Interviewer: A methionine sits on a helix in this site, with leucines and charged residues nearby. It belongs to ribonuclease P protein component 2 from a Candidatus Bathyarchaeota archaeon, and the binder is a nanobody, numbered sequentially along its chain.

The target, possibly one domain of the protein: MSFSIFSDGVFNEKEVQDAVMESILQLYGLKGLSLIAPTLIEFDEKDQRGIIRCNHSYLRLMRASLAYVTSIRGSGASIIVKKVSGTIKSLKS

The starting binder: QVQLVESGGGLVQPGRSLRLSCAASGYDVSTYFMAWYRQAPGKQRELVASISTDGRTYYADSVKGRFTISRDNGKNTVYLQMNSLKPEDTAVYYCNVLLRGYWGQGTQVTVSS

Folding the sequences together gives this model.
């Protein structure tokens, strides 16, 4: 799925990945993290946009985890899902 | 070049304790989520414990209250304290960056009477 970040702050890939990881762990624990199997494929720091892959069977949980994020590195932030697709090419169109 | 070296495994009796160490090089353990995984023979590798960058810890239900993950930033090392060990804890234990592809050789833990 492709996403963008809505915030007054600007974040790097590590900060975004840490926030997503923490959200999944808070909501679903280690087992949920293993089932969702998130991978941050890319993050564009200039545009504050990225692509996350996950186990398609747990897409609902992945989306809930993204929606649960309210801050990144102490700054208020929201993660907005733009597209959901099985292919990276479709996400970039 | 990132390297993760696990140590501290061995053969122990049920109810005993072990402390595993994960020494990292080419990688700062304080800047990412670190994790311990284990894989028993014939089973899938499972997450056992994780520690966040700000020190929050998470555990699998099967080890809560018995295992403690910790980190020593000065030594660039992650630990797993395993208390009240059971035969079902028998596995190869791996340290890793959470959800990243850096795997060491692992350390064998065998719990048997």
């Amino acid at each position: 799925m492709s996403f963008s970040i809505f915030s007054d702050g600007v974040f790097n890939e590590k900060e975004v990945q840490d926030a997503v990881m923490e959200s999944i762990l808070q909501l679903y624990g280690l087992k949920g993290l293993s089932l969702i199997a998130p991978t941050l494929i890319e993050f564009d720091e200039k545009d504050q946009r990225g692509i996350i892959r996950c186990n398609h069977s747990y897409l609902r949980l992945m989306r809930a985890s993204l929606a649960y994020v309210t801050s990144i590195r102490g700054s208020g932030a929201s993660i907005i899902v733009k597209k959901v697709s099985g292919t990276i090419k479709s996400l970039k169109s | 070049q990132v390297q993760l070296v696990e140590s501290g495994g061995g053969l122990v009796q049920p109810g005993r304790s072990l402390r595993l160490s994960c020494a990292a090089s080419g990688y700062d353990v304080s800047t990412y989520f670190m994790a311990w995984y284990r894989q028993a023979p014939g089973k899938q590798r499972e997450l056992v414990a994780s520690i966040s960058t700000d020190g929050r810890t998470y555990y699998a239900d099967s080890v809560k209250g018995r295992f403690t993950i910790s980190r020593d930033n000065g030594k660039n090392t992650v630990y797993l304290q395993m208390n009240s060990l059971k035969p079902e804890d028998t596995a190869v234990y791996y340290c890793n960056v959470l959800l990243r592809g850096y795997w060491g050789q692992g350390t064998q833990v065998t719990v048997s009477s």

How do they meet?

Designer: Every structure and binding effect here is computed, not measured. The binder's Phe33, Leu98 and Leu99 gather around that methionine, Met21, while its Arg56 and Tyr58 engage the target's Glu22. Each design modifies the best one so far, which is the reference.

Interviewer: Suppose Ser52Asp/Tyr58His/Arg100Ser is introduced into the binder. What happens to binding?

Designer: It is predicted to weaken sharply, with no reliable placement on the target. In CDR2, Tyr58 hydrogen-bonds to the target's Glu22 and rests against Leu25 and Leu30. Histidine offers less nonpolar surface, and Asp52 might repel Glu22, but the substitutions can't be judged separately.

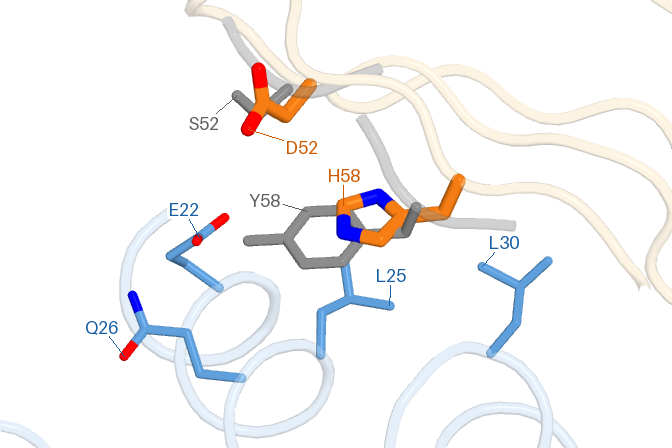
Tyr58His and Ser52Asp near the target's Glu22, Leu25 and Leu30, with old side chains gray, new ones orange and target residues blue. Only one of the repeated predictions is pictured each time, with dashes for its possible hydrogen bonds; a bond that most other predictions lack is treated as absent in the text.

Interviewer: How would you characterise Tyr58Asn alone?

Designer: Very unfavourable in the prediction. Asparagine can hydrogen-bond, but it probably can't reach Glu22 and cover the target's leucines as tyrosine does in this reference.

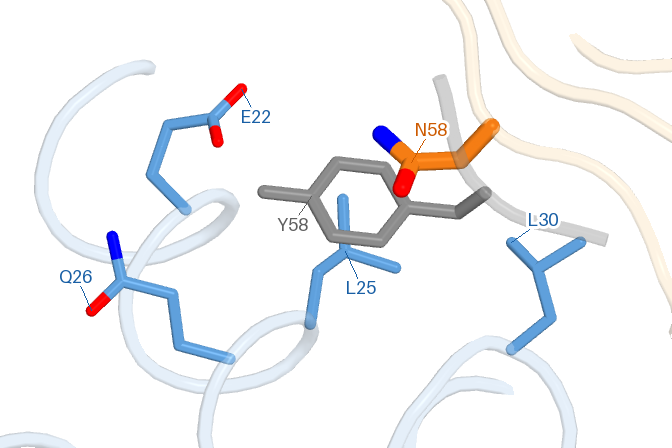
Tyr58Asn beside the target's Glu22, Leu25, Gln26 and Leu30.

Interviewer: Is Leu98Val a gain, a loss or neutral?

Designer: A large predicted loss. Leu98, in CDR3, lies against the target's Met21 and Leu33, and with valine no convincing complex forms. Valine is just as nonpolar but shorter and branched nearer the backbone, so shape seems to matter here.

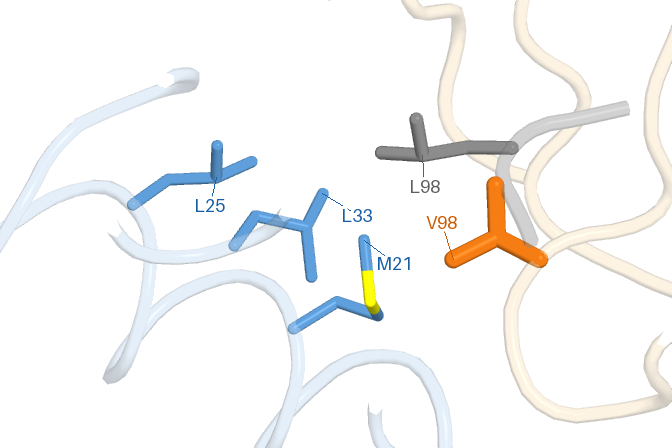
Leu98Val with the target's Met21, Leu25 and Leu33.

Interviewer: Does Tyr32Ile/Ser50Ala/Tyr59Ser/Leu98Phe weaken or strengthen binding?

Designer: It weakens modelled binding greatly, leaving the docking uncertain. Binder positions 32, 50 and 59 only graze the target. A rigid ring at 98 may fit poorly against Met21 and Leu33, though it isn't tested alone.

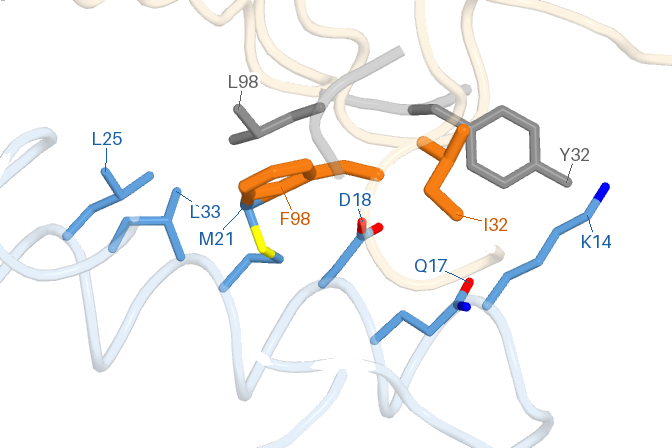
Leu98Phe and Tyr32Ile with target residues including Lys14, Met21 and Leu33.

Interviewer: Is binding worse or better with Tyr32Gln/Phe33Asn/Tyr58Met?

Designer: Much worse, by the prediction. Phe33, in CDR1, covers the target's Asp18, Met21 and Leu25. Losing that ring together with Tyr58's plausibly strips away too much packing, and no dependable binding mode remains.

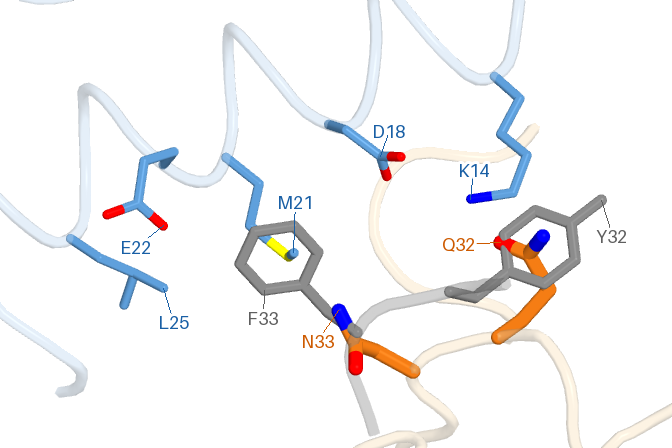
Phe33Asn and Tyr32Gln near the target's Lys14, Asp18, Met21 and Leu25.

Interviewer: With Thr31Ser/Ser52Tyr/Leu99Phe/Arg100Ile, should we expect improvement?

Designer: No, expect a steep decline and no settled complex. Leu99 fits against the target's Met21, Leu33 and Pro38, where phenylalanine could be too bulky. Thr31's hydrogen bond to the target's Lys14 involves backbone, so it needn't depend on threonine. The cause stays open.

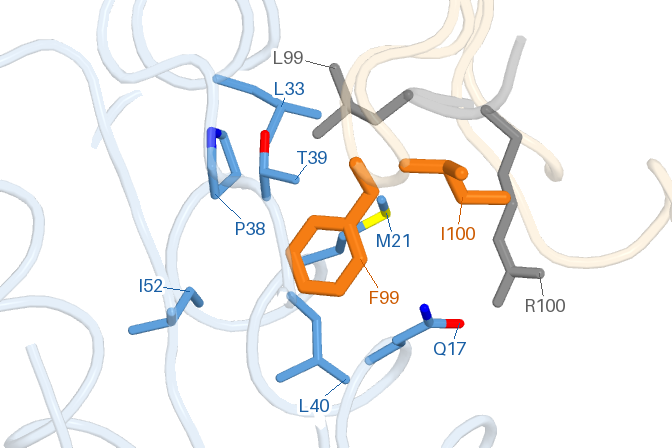
Leu99Phe and Arg100Ile with target residues including Gln17, Met21 and Pro38.

Interviewer: Suppose we introduce Ser50Tyr/Tyr59Arg/Leu98Phe. What follows?

Designer: Binding probably falls a long way, as the binder finds no clear position. Phenylalanine again replaces the leucine against Met21, while a large tyrosine replaces a serine that just brushes the target's Leu30. Either could crowd the interface.

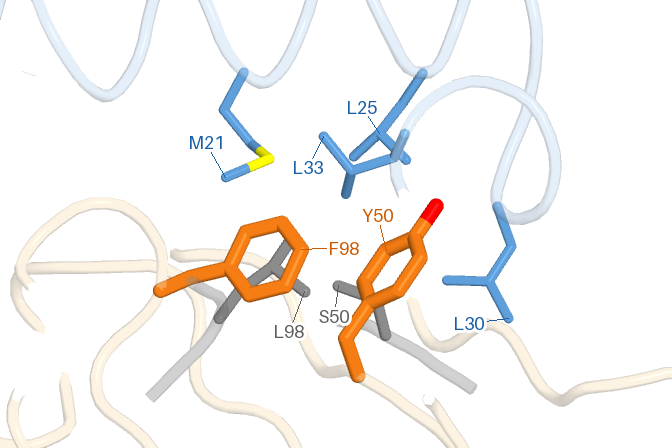
Leu98Phe and Ser50Tyr beside the target's Met21, Leu25, Leu30 and Leu33.

Interviewer: What is the effect of Tyr32Asn?

Designer: Favourable: predicted binding improves, and this becomes the reference. Both side chains at this CDR1 position only skim the target's Lys14, so direct contact doesn't explain it. The binder's Ser52 gains a hydrogen bond to Glu22, which suggests a small shift in seating.

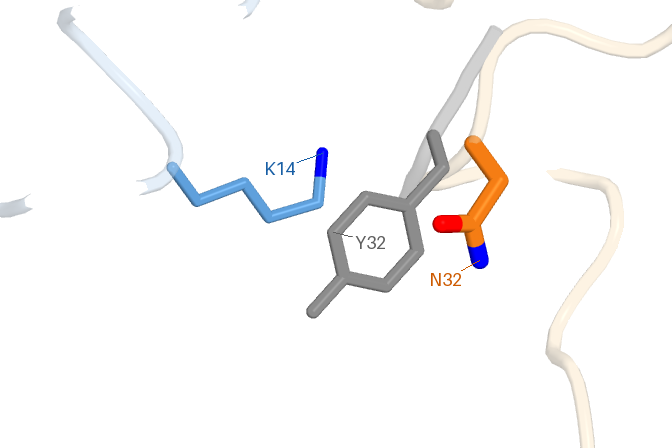
Tyr32Asn next to the target's Lys14.

Interviewer: Would you label Ser50Lys/Arg56Lys/Tyr58Asp a gain, a loss or neutral?

Designer: A heavy computed loss, without a trustworthy complex. Arg56 forms a salt bridge with the target's Glu22, and lysine keeps the charge but changes the geometry. Asp58 replaces a ring with a negative charge near that same glutamate, which may be the greater problem.

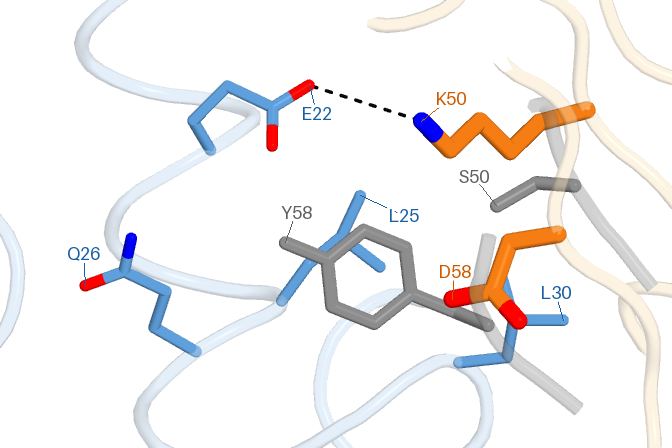
Tyr58Asp and Ser50Lys near the target's Glu22, Leu25 and Leu30.

Interviewer: Does Arg56Gly/Tyr59Asp/Leu98Phe strengthen or weaken binding?

Designer: It is predicted to weaken it severely. Glycine cannot make the salt bridge to Glu22. Every design with Phe98 also loses a credible docking, though always with other substitutions present.

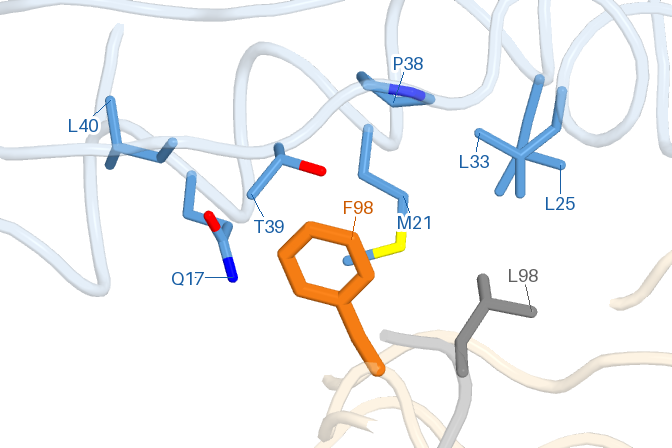
Leu98Phe laid onto the reference's pose, with target residues including Met21, Leu25 and Leu33.

Interviewer: Is Phe33Trp worse or better?

Designer: Worse in the prediction, so the Asn32 design stays the reference. Tryptophan keeps the packing on Asp18, Met21, Glu22 and Leu25 and adds a hydrogen bond to Asp18. The binder's Thr53 also bonds to Asp18, and Leu99 pairs backbones with the target's Leu40. But the hydrogen bonds from Thr31 to Lys14 and Ser52 to Glu22 disappear. The larger ring seems to reseat the binder, and new contacts don't guarantee a net gain.

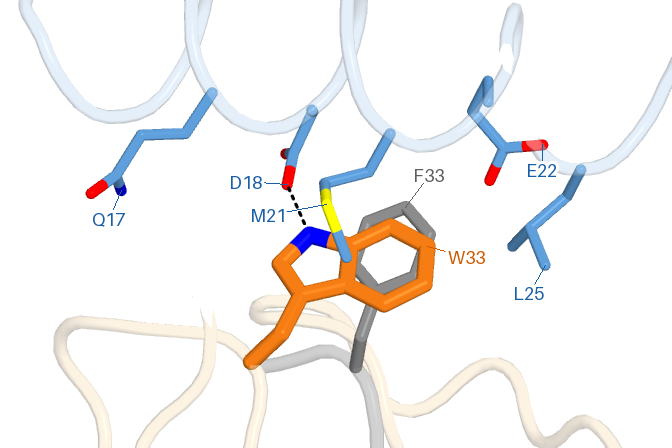
Phe33Trp against the target's Gln17, Asp18, Met21, Glu22 and Leu25.

Interviewer: Should we expect Tyr58Thr to improve the binder?

Designer: No, expect a large decline, with no firm placement. In this reference Tyr58 spans the target's Glu22, Leu25, Gln26 and Leu30. Threonine keeps a hydroxyl but probably lacks the reach that this arrangement relies on.

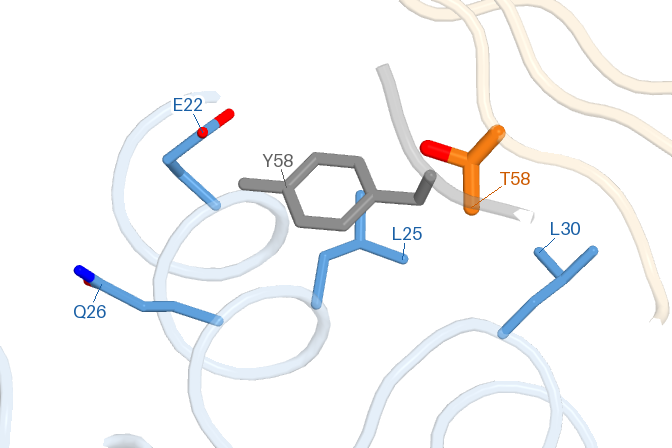
Tyr58Thr beside the target's Glu22, Leu25, Gln26 and Leu30.

Interviewer: Suppose Arg100Lys goes in. What happens?

Designer: Predicted binding drops sharply, and the complex becomes uncertain. Arg100, in CDR3, has no lasting contact with the target here, and lysine preserves its charge. The contacts don't explain this result.

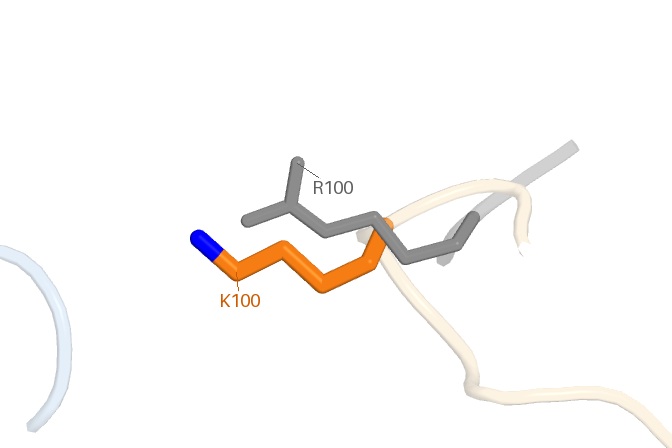
Arg100Lys laid onto the reference's pose, with no target residue close enough to draw.

Interviewer: How would you characterise Asn32Leu/Ser52Lys/Tyr59Gln?

Designer: Strongly unfavourable for modelled binding, with no well-defined complex. It removes both Asn32 and the serine that hydrogen-bonds to Glu22. Lysine complements that glutamate in charge but may be too long for the space. No single substitution can be blamed.

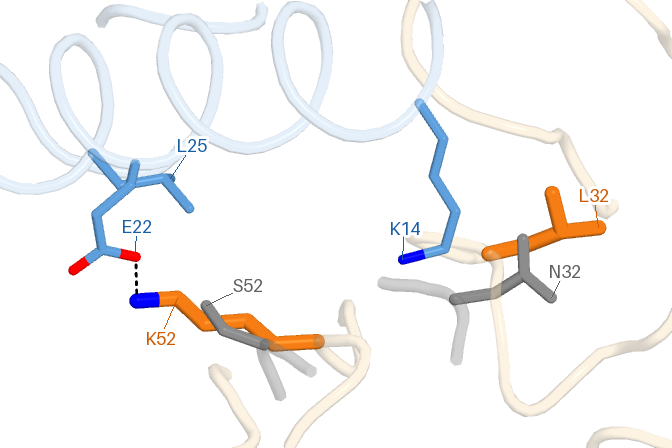
Ser52Lys and Asn32Leu near the target's Lys14, Glu22 and Leu25.

Interviewer: Gain, loss or neutral for Phe33Trp/Thr57Pro/Tyr58Trp/Arg100Lys?

Designer: A predicted gain, and all four carry into the new reference. Trp33 keeps phenylalanine's packing, hydrogen-bonds to the target's Asp18 and adds packing and a backbone hydrogen bond with Gln17. Lys100 forms a salt bridge with the target's Glu13. Trp58 covers Leu25 and Leu30 but gives up tyrosine's bond to Glu22, and Pro57 makes no persistent contact. Phe33Trp and Arg100Lys each do harm alone, so the benefit appears to depend on the combination, perhaps through a shift toward Glu13 and Gln17.

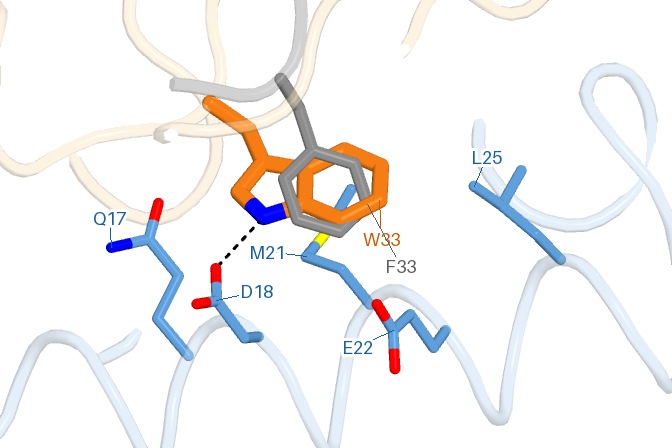
Phe33Trp with the target's Gln17, Asp18, Met21, Glu22 and Leu25.

Interviewer: Does Leu99Arg weaken or strengthen binding?

Designer: It weakens predicted binding drastically. Leu99 now nestles against the target's Gln17, Met21 and Pro38, and its backbone hydrogen-bonds to that of Leu40 on a strand. Arginine would put a long, charged side chain in a largely nonpolar spot, which may be why no clear docking survives.

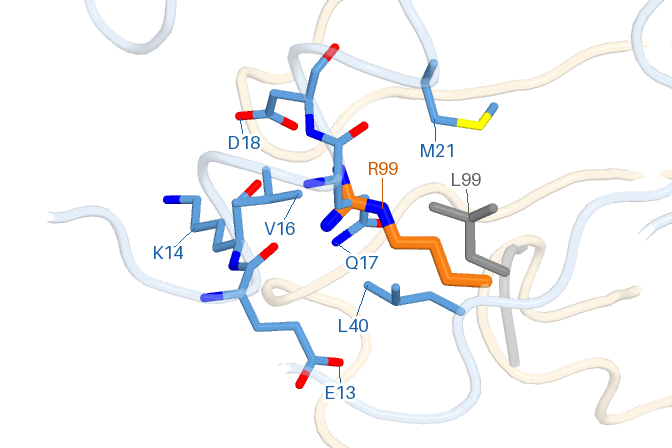
Leu99Arg laid onto the reference's pose, with target residues including Gln17, Met21 and Leu40.

Interviewer: Is binding worse or better with Asp28Thr/Met34Leu/Trp58Thr?

Designer: Better, as modelled, making this the reference. Thr58 keeps contact with the target's Leu30 but lets go of Leu25, and binder positions 28 and 34 stay off the interface. Thr31 now packs against Lys14, and Asn32 trades packing for a hydrogen bond to Gln17, which Trp33 releases. The substitutions at 28 and 34 may reshape CDR1, but none of the three is isolated. Threonine at 58 is costly in the earlier reference, so the need for a ring there evidently depends on the rest of the binder.

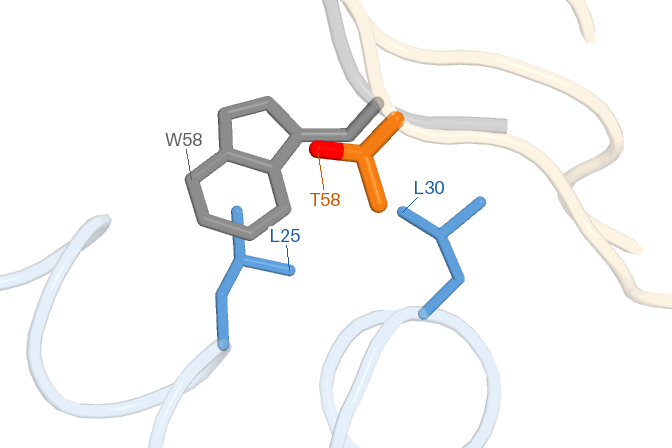
Trp58Thr beside the target's Leu25 and Leu30.

Interviewer: If we introduce Trp33Val, should we expect improvement?

Designer: No, expect a major decline, with no reliable complex. Trp33 donates a hydrogen bond to the target's Asp18 while lying across Met21, Glu22 and Leu25. Valine has no side-chain donor and is probably too small to cover that stretch of helix.

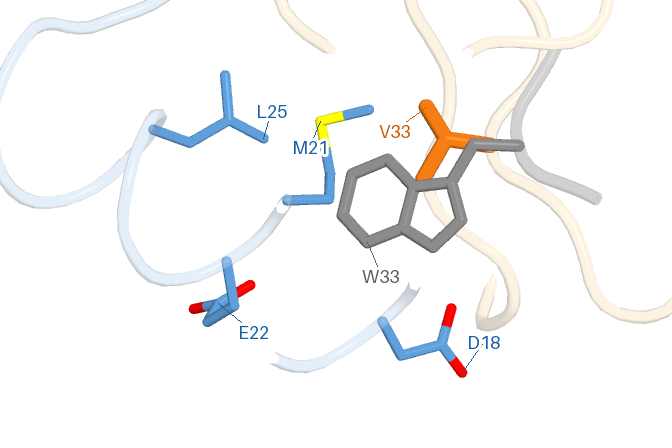
Trp33Val against the target's Asp18, Met21, Glu22 and Leu25.

Interviewer: Which design is best overall?

Designer: The one that adds Asp28Thr/Met34Leu/Trp58Thr. Its interface is confidently modelled, and its predicted binding is far better than the starting binder's.

Its sequence: QVQLVESGGGLVQPGRSLRLSCAASGYTVSTNWLAWYRQAPGKQRELVASISTDGRPTYADSVKGRFTISRDNGKNTVYLQMNSLKPEDTAVYYCNVLLKGYWGQGTQVTVSS

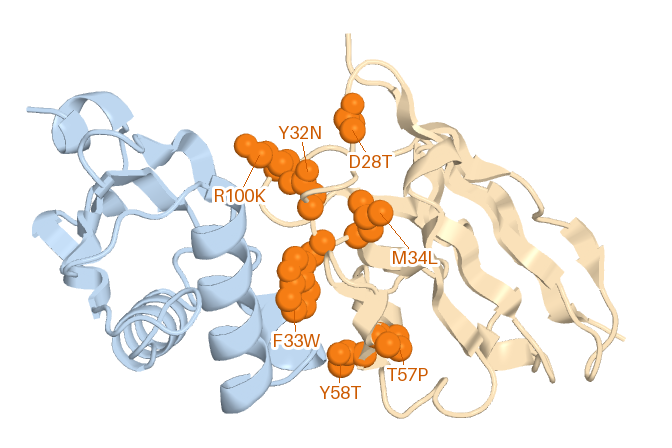
The final complex, with the target pale blue, the binder pale orange and side chains that differ from the start as orange spheres.

Interviewer: So what does this target want from a binder?

Designer: The predictions favour a fitted nonpolar core around the target's Met21: a large aromatic at binder position 33 and leucines at 98 and 99, with the backbone of 99 paired to the target's Leu40. Tryptophan at 33 also satisfies Asp18, though it appears in improved designs only alongside other substitutions. The binder's framework Leu47 and its Thr58 cover the target's Leu30.

Around that core, they favour positive charges facing the target's glutamates, Arg56 to Glu22 and, in the final setting, Lys100 to Glu13. The binder's Asn32 hydrogen-bonds to Gln17, and its Thr31 and Thr53 pack against Lys14.

They disfavour a small residue at 33, valine at 98 and arginine at 99. Phenylalanine at 98 or 99 and added acids near Glu22 also look risky, though those appear only in combinations. Position 58 seems to need its tyrosine while Phe33 is present, yet accepts threonine in the final binder, so judge each substitution in the design that will carry it.